Biochemist: A glutamate on one of the target's helices sits beside a stretch of strand, and our nanobody reaches both. The target is a DUF3892 domain-containing protein from Cytophagales.

Target: MARRQVKCTTKDSMKEVTHVGGQDNYGIRFYESEPDAIHHIENGIHTYFTYADGHQAEVNVVIINGRKHLRTSSDGTTRNNLSKLPDC

Starting nanobody: QVQLVESGGGLVQAGGSLRLSCAASGATSNILTMTWFRQAPGKEREFVAAVSFRTGTLTYLPSVKGRFTISRDNAKNTVYLQMSSLKPEDTAVYYCGGLVTDYGGIIIQKRYWGQGTQVTVSS

This is the structural model for those sequences.
């Protein structure tokens, strides 16, 4: 189980996040599909966070229109926070 | 709105066996996955094994695969961790963590934790 900082995302033509990338608390780089990150979160295998402006925000699985998405938990922030990260 | 209670921990010699139990109560119909974690002193909490309540899929930490078995008793909302061939390296507090769908303004998955049960494996 690693605590993974998401530093970048890959987006499709609809600006939906398709992959997450970054570095974990052991210094190991990761790049994986959104479904794989969801699997890791759902099973408790890894935790994911973003870091901006001196603050961490946990990445959670949310359900929107019956579909799973990744969102940060800060103040009910939309998926725009993850989609606004640099491209991987 | 989900409560988890672990039991079955104790002191055992290396090579021995223990069975841990995690009893769930409350809004148990919303549980998606039950996961066993462990935490040794000075270390981060570590994934051990999980069972999906939706599919029955089992997932294991590679170092425990073949020695530990996770199982579920649907009738009692209880999840077990059968531990065999125990090693001193397995010494930890074992936690049950349940992933639950939380139906609020945003539908979000949230993990609930039990209190933990100590497992000590002596050489």
């Amino acid at each position: 189980m690693a605590r993974r900082q998401v530093k970048c995302t890959t987006k499709d033509s609809m600006k939906e996040v398709t992959h997450v990338g970054g570095q974990d608390n052991y210094g190991i780089r990761f790049y994986e599909s959104e479904p794989d990150a969801i699997h890791h979160i759902e099973n408790g295998i890894h935790t994911y966070f973003t870091y901006a402006d001196g603050h961490q925000a946990e990445v959670n699985v949310v359900i929107i229109n019956g579909r799973k998405h990744l969102r940060t938990s800060s103040d009910g922030t939309t998926r725009n926070n993850l989609s606004k990260l640099p491209d991987c | 709105q989900v409560q988890l209670v672990e039991s079955g921990g104790g002191l055992v010699q290396a090579g021995g066996s223990l069975r841990l139990s995690c009893a769930a109560s409350g809004a148990t119909s919303n549980i998606l996955t039950m996961t066993w974690f462990r935490q040794a002193p000075g270390k981060e909490r570590e994934f051990v094994a999980a069972v999906s309540f939706r599919t029955g899929t089992l997932t294991y930490l590679p170092s425990v695969k073949g020695r530990f078995t996770i199982s579920r008793d649907n009738a009692k909302n209880t999840v077990y961790l059968q531990m065999s061939s125990l090693k001193p390296e397995d010494t930890a507090v074992y936690y049950c963590g349940g992933l639950v769908t939380d139906y609020g303004g945003i539908i979000i998955q949230k993990r609930y934790w039990g209190q933990g049960t100590q497992v000590t494996v002596s050489s």

Structural biologist: That is target Glu42, numbering each chain sequentially. The binder's CDR3 meets it and pairs with the strand at target Val61 and Ile63. All structures and binding outcomes here are computed, not measured.

Biochemist: First, L99D+I106R. Binder Leu99 rests on target Glu42, and Ile106 grazes target Val62. Is recognition impaired?

Structural biologist: Yes, severely, in the prediction. No reliable pose emerges. Aspartate beside Glu42 may be repelled, though either mutation could be responsible.

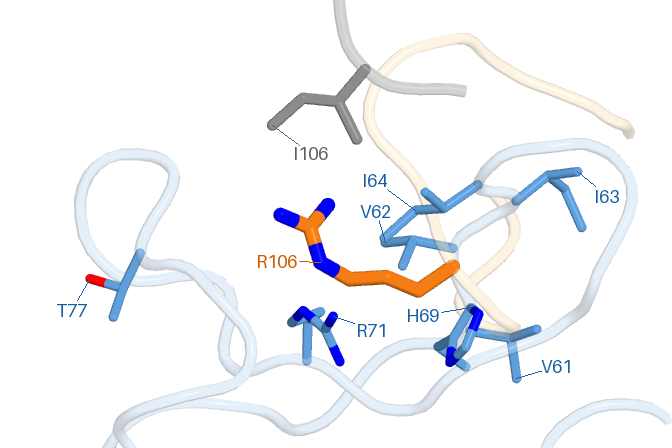
I106R overlaid on the starting pose near target Val62, with old side chains gray, new ones orange and target residues blue. Each close-up shows one of several predicted models, with close polar atoms joined by dashes; the text follows the consensus of the predictions, so the two can differ.

Biochemist: Does T35A+A50R+L99V+I107A make a better binder? Thr35 and Ala50 brush target Asn43, Leu99 meets target Glu42, and Ile107 lies on target Ile63, their backbones hydrogen-bonded.

Structural biologist: No, a far worse one is predicted, with no dependable placement. Shrinking two hydrophobic side chains probably costs packing.

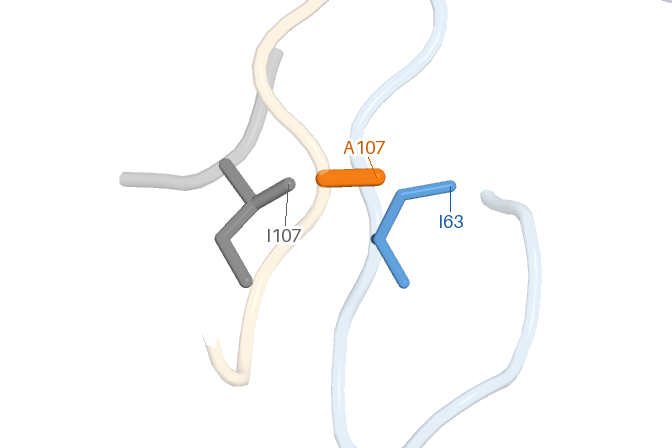
I107A overlaid on the starting pose, with target Ile63.

Biochemist: What happens with T35S+T59S+I106R+I107S? The threonines skim target Asn43 and Ile45, and the isoleucines meet target Val62 and Ile63.

Structural biologist: Predicted binding falls sharply, and docking is uncertain. Polar replacements may suit that hydrophobic strand poorly.

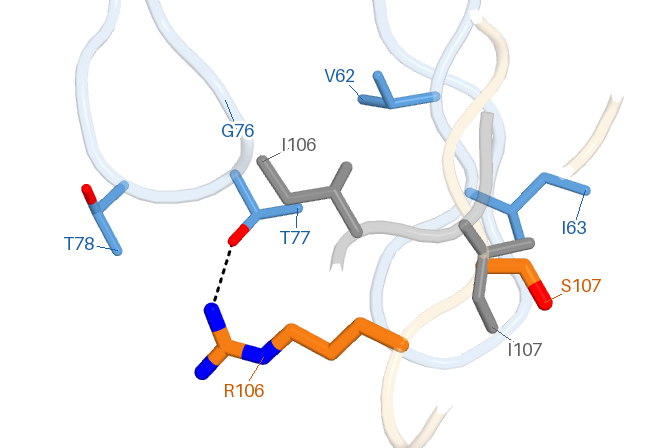
I107S and I106R near target Val62 and Ile63.

Biochemist: Does binding drop after I107W+Q109R? Ile107 covers target Ile63. Gln109 hydrogen-bonds to target Glu42 and the Val61 backbone, lying against both residues.

Structural biologist: Yes, steeply, with no convincing complex predicted. Arginine might complement Glu42, but two bulkier residues could disturb the strand pairing.

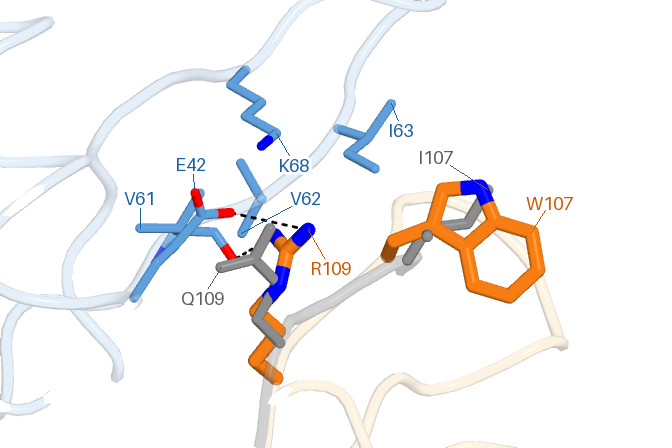
Q109R and I107W near target Glu42, Val61 and Ile63.

Biochemist: Keep or cut D102E+Q109E? Asp102 has no lasting contact, and Gln109 bridges target Glu42 and Val61.

Structural biologist: Keep; predicted binding improves, making this the current lead. Glu102 stays unengaged. Glu109 retains the packing and backbone bond, but trades the hydrogen bond to Glu42 for a nearby like charge, which hardly explains a gain. Binder Arg54 also loses its unfavorable proximity to target Lys68, which may help.

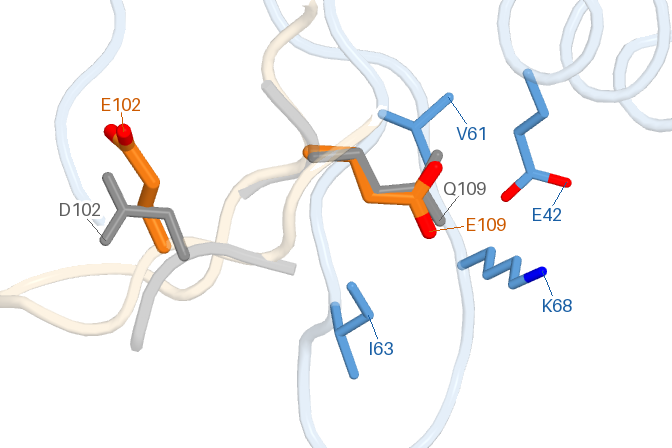
Q109E and D102E, with target Glu42, Val61 and Lys68.

Biochemist: Would I107Y+R111Y be an upgrade? Ile107 sits on target Ile63, and Arg111 now hydrogen-bonds to the target Glu42 backbone.

Structural biologist: No, a large predicted downgrade from the current lead, without a trustworthy pose. Tyrosine may not reproduce arginine's reach to that backbone.

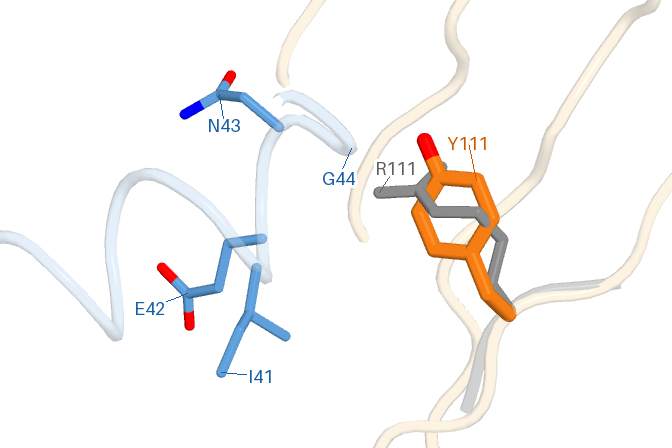
R111Y overlaid on the lead's pose near target Ile41 and Glu42.

Biochemist: I108P+R111I would impair recognition: true? Ile108 lies against target Asn60 and Val62, and Arg111 holds the target Glu42 backbone.

Structural biologist: True, greatly so in the model, which cannot settle on a pose. Proline could distort the paired strand, and isoleucine's side chain cannot hydrogen-bond.

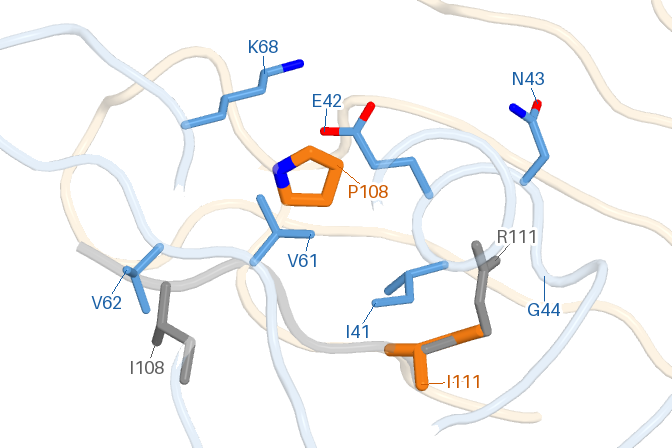
I108P and R111I overlaid on the lead's pose near target Glu42 and Val62.

Biochemist: Does A50L+E109D improve the binder? Ala50 just reaches target Asn43, and Glu109 spans target Glu42 and Val61.

Structural biologist: No, it is predicted to be much worse, with no credible docking. Aspartate keeps the charge but may pack less well, or leucine may crowd Asn43.

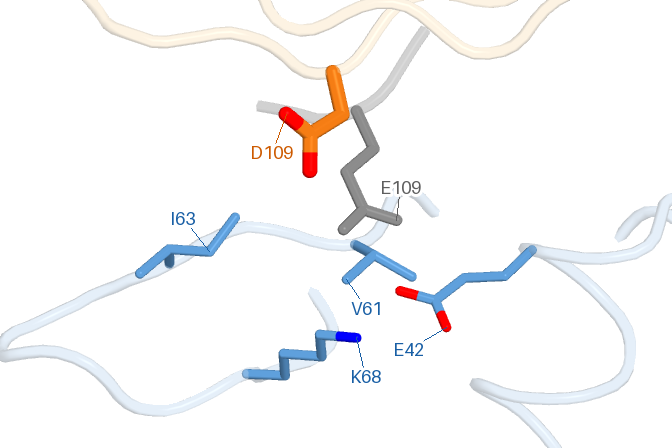
E109D overlaid on the lead's pose near target Glu42 and Val61.

Biochemist: What does N30S+G105P+I106L+E109L do? Asn30 has no steady partner. On the target, Gly105 skims Thr77, Ile106 now rests on Val62, and Glu109 meets Glu42 and Val61.

Structural biologist: Predicted binding decreases. Ser30 stays free, Pro105 still skims Thr77, and Leu109 keeps the packing and backbone bond without the like charge. Leu106 leaves Val62 for target Gly76 and Thr77, perhaps a poor trade.

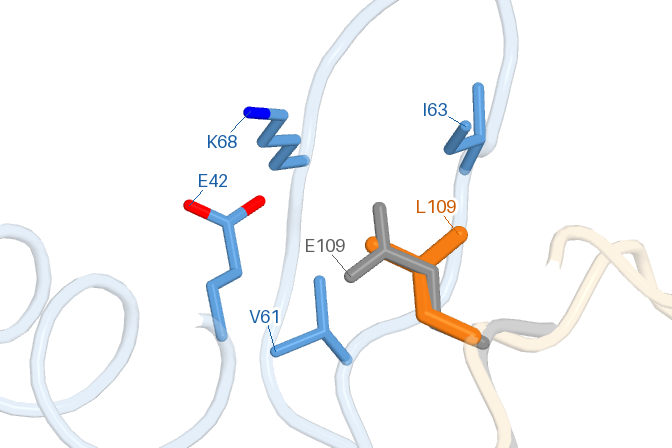
E109L near target Glu42 and Val61.

Biochemist: Does binding go down with L99F+G105M? Leu99 leans on target Glu42, and Gly105 brushes target Thr77.

Structural biologist: Yes, a long way in the prediction, leaving the pose unresolved. The ring may be too bulky, or the loop may miss glycine's flexibility.

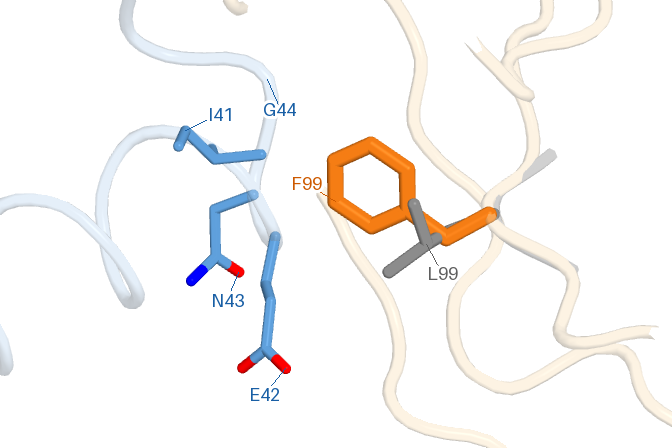
L99F overlaid on the lead's pose near target Glu42 and Asn43.

Biochemist: Your call on E109K+R111E? Glu109 lies against target Glu42 and Val61, and Arg111 bonds to that glutamate's backbone.

Structural biologist: Cut; predicted binding is far weaker, with no reliable arrangement. Lysine looks complementary, but Glu111 cannot donate arginine's hydrogen bond and may repel Glu42.

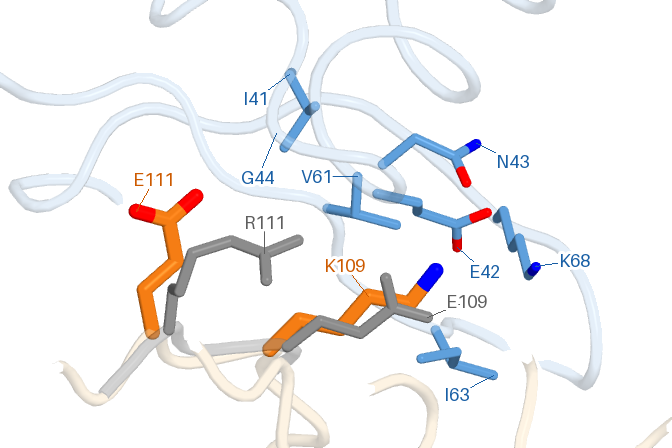
R111E and E109K overlaid on the lead's pose near target Glu42.

Biochemist: Suppose the step is G105P+I106Q+I107M+E109L, at residues meeting target Thr77, Val62, Ile63 and the Glu42–Val61 pair, respectively. An upgrade?

Structural biologist: No, a major predicted downgrade, and placement is doubtful. Pro105 and Leu109 allowed a pose earlier, so suspicion falls mainly on losing the isoleucines.

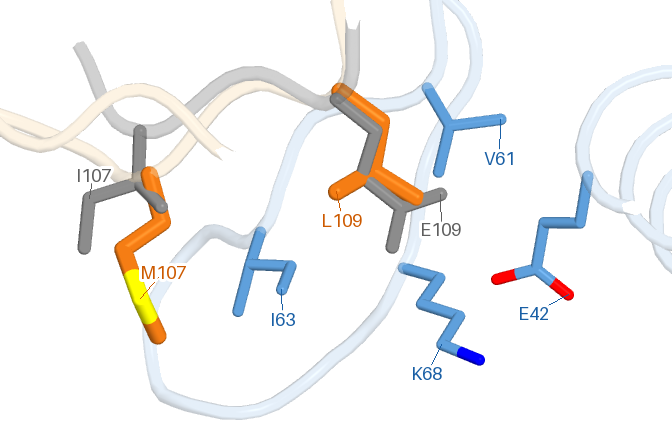
E109L and I107M near target Glu42, Val61 and Ile63.

Biochemist: T35N+L99F+G105R+E109N would hurt recognition: true? Thr35 and Gly105 graze target Asn43 and Thr77, while Leu99 and Glu109 press on target Glu42.

Structural biologist: True, the predicted loss is large, with no firm pose. Both contacts with Glu42 change shape, which may spoil the fit.

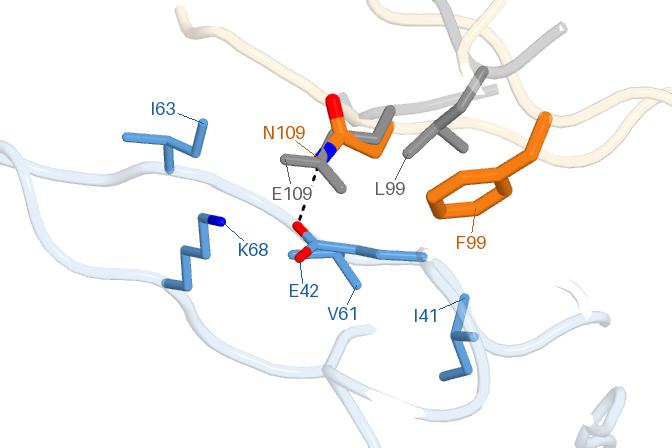
E109N and L99F near target Glu42 and Val61.

Biochemist: Is T33S+L99P+I107D+E109D a better binder? Thr33 brushes target Glu42, Leu99 and Glu109 lie against it, and Ile107 covers target Ile63.

Structural biologist: No, far worse by prediction, and not convincingly docked. Aspartate is a poor partner for Ile63, and proline may bend CDR3.

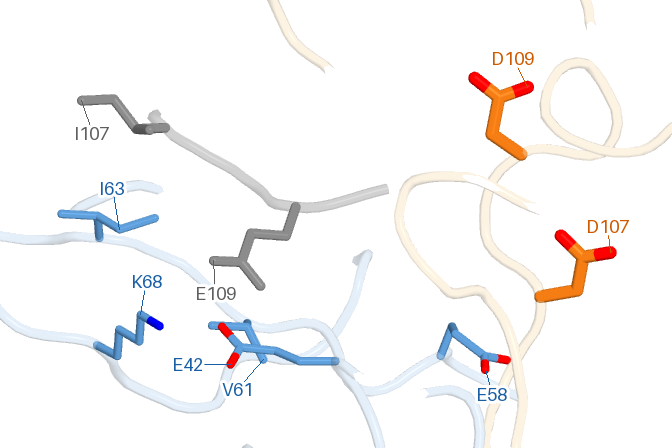
E109D and I107D overlaid on the lead's pose near target Glu42 and Ile63.

Biochemist: What happens with T35Q+R111Y? Thr35 skims target Asn43, and Arg111 bonds to the target Glu42 backbone.

Structural biologist: Predicted binding plunges, with no dependable complex. Every replacement of Arg111 has accompanied a large loss, suggesting its bond matters, though none is isolated.

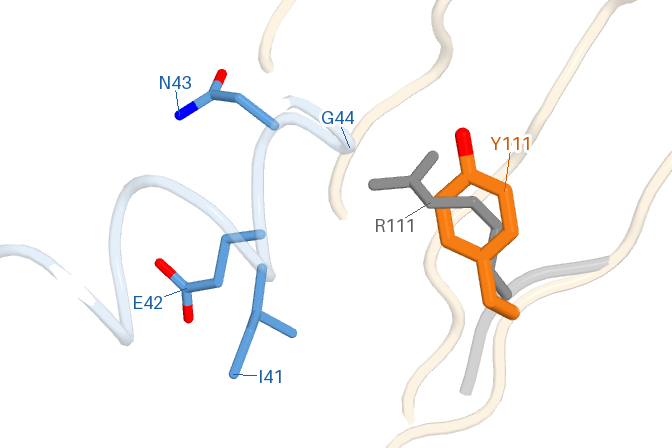
R111Y overlaid on the lead's pose near target Glu42 and Asn43.

Biochemist: Does T57I+E109S lower binding? Thr57 has no regular contact, and Glu109 touches target Glu42 and Val61.

Structural biologist: Yes, heavily in the prediction, and the pose is uncertain. Serine is probably too short to pack as glutamate, glutamine and leucine do.

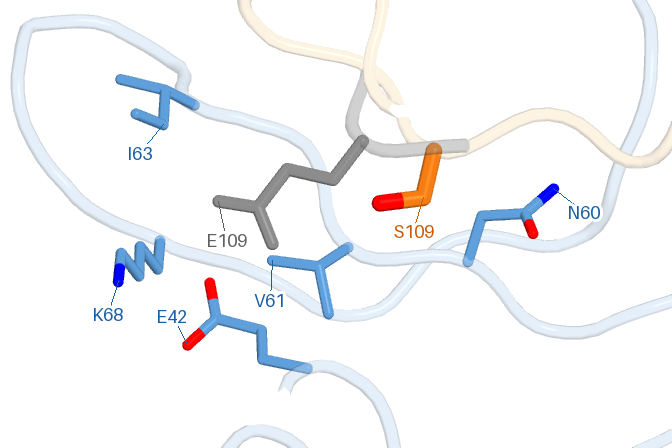
E109S near target Glu42 and Val61.

Biochemist: Keep or cut L99H+I107M? Those residues rest on target Glu42 and Ile63, respectively.

Structural biologist: Cut; predicted binding is much poorer, without a credible pose. Methionine is still hydrophobic, so either isoleucine's branched shape matters or histidine fits badly.

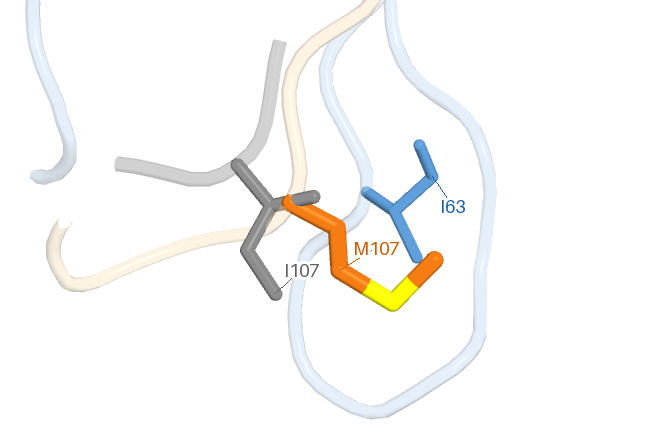
I107M beside target Ile63.

Biochemist: Would I106F+I107V+I108Y+E109N be an upgrade? That stretch runs along target Asn60 to Ile63, with Glu109 also touching target Glu42.

Structural biologist: No, a steep predicted downgrade, with docking unresolved. Reshaping four consecutive side chains likely upsets their fit along the strand.

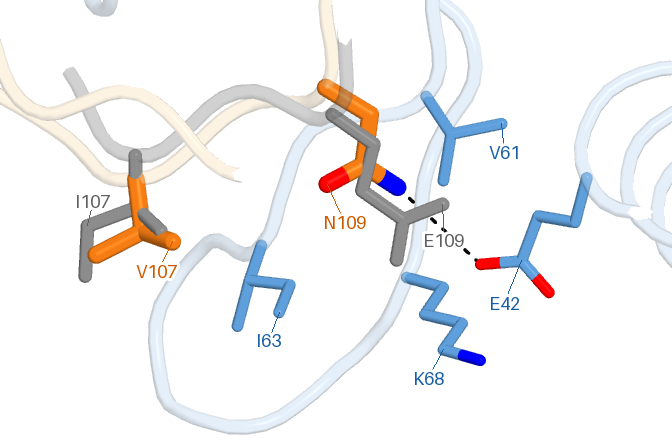
E109N and I107V near target Val61 and Ile63.

Biochemist: N30S+T101P+G105L+I108T would impair recognition: true? Asn30 and Thr101 lack steady contacts, Gly105 grazes target Thr77, and Ile108 lies on target Asn60 and Val62.

Structural biologist: Not true; predicted recognition improves, so this becomes the current lead. Ser30, Pro101 and Leu105 make no lasting contacts. Thr108 keeps both partners, and its branched, partly polar side chain may suit an asparagine–valine pair. Proline might stiffen CDR3, but no single mutation can take the credit.

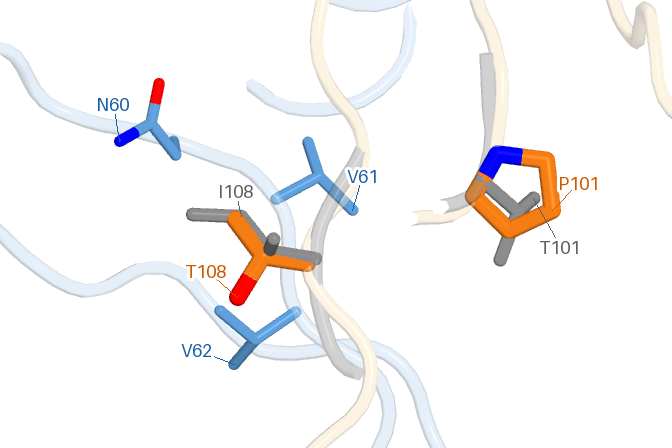
I108T and T101P, with target Asn60, Val61 and Val62.

Biochemist: Which design is best overall?

Structural biologist: That one, which also carries D102E+Q109E. It is predicted to bind far better than the start, with moderate confidence in the interface.

Final nanobody: QVQLVESGGGLVQAGGSLRLSCAASGATSSILTMTWFRQAPGKEREFVAAVSFRTGTLTYLPSVKGRFTISRDNAKNTVYLQMSSLKPEDTAVYYCGGLVPEYGLIITEKRYWGQGTQVTVSS

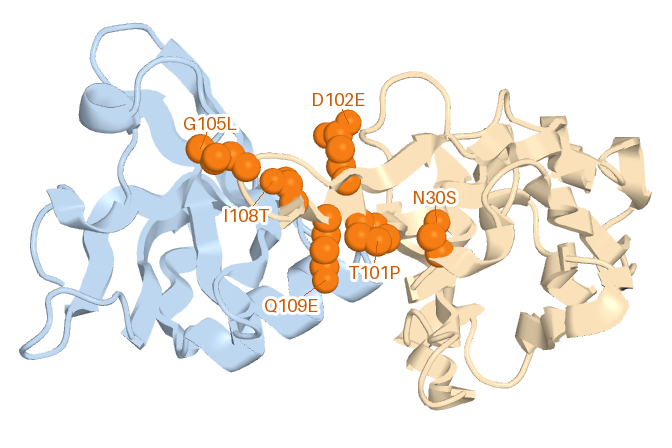
The final complex, target pale blue and binder pale orange, with mutated side chains as orange spheres.

Biochemist: So what does this target want?

Structural biologist: The predictions favor a CDR3 that pairs with the target strand through backbone bonds, from binder 107 to Ile63 and binder 109 to Val61. They favor isoleucines at 106 and 107, against target Val62 and Ile63, and a branched residue such as threonine at 108. Position 109 seems to need enough length to pack on target Glu42 and Val61, and glutamate serves despite its charge. Binder Leu99 also rests on Glu42, while Arg111 hydrogen-bonds to the target Ile41 and Glu42 backbone.

Around that core, binder Thr35 and Ala50 meet target Asn43, and Phe37 and Phe47 cover target Gly44. Binder Glu44 and Leu61 reach target Asn25 and Met1.

The predictions disfavor replacing Leu99, Ile107 or Arg111, putting short side chains at 109, or adding a positive charge there simply to match Glu42. Since mutations always come in groups, each preference remains an inference.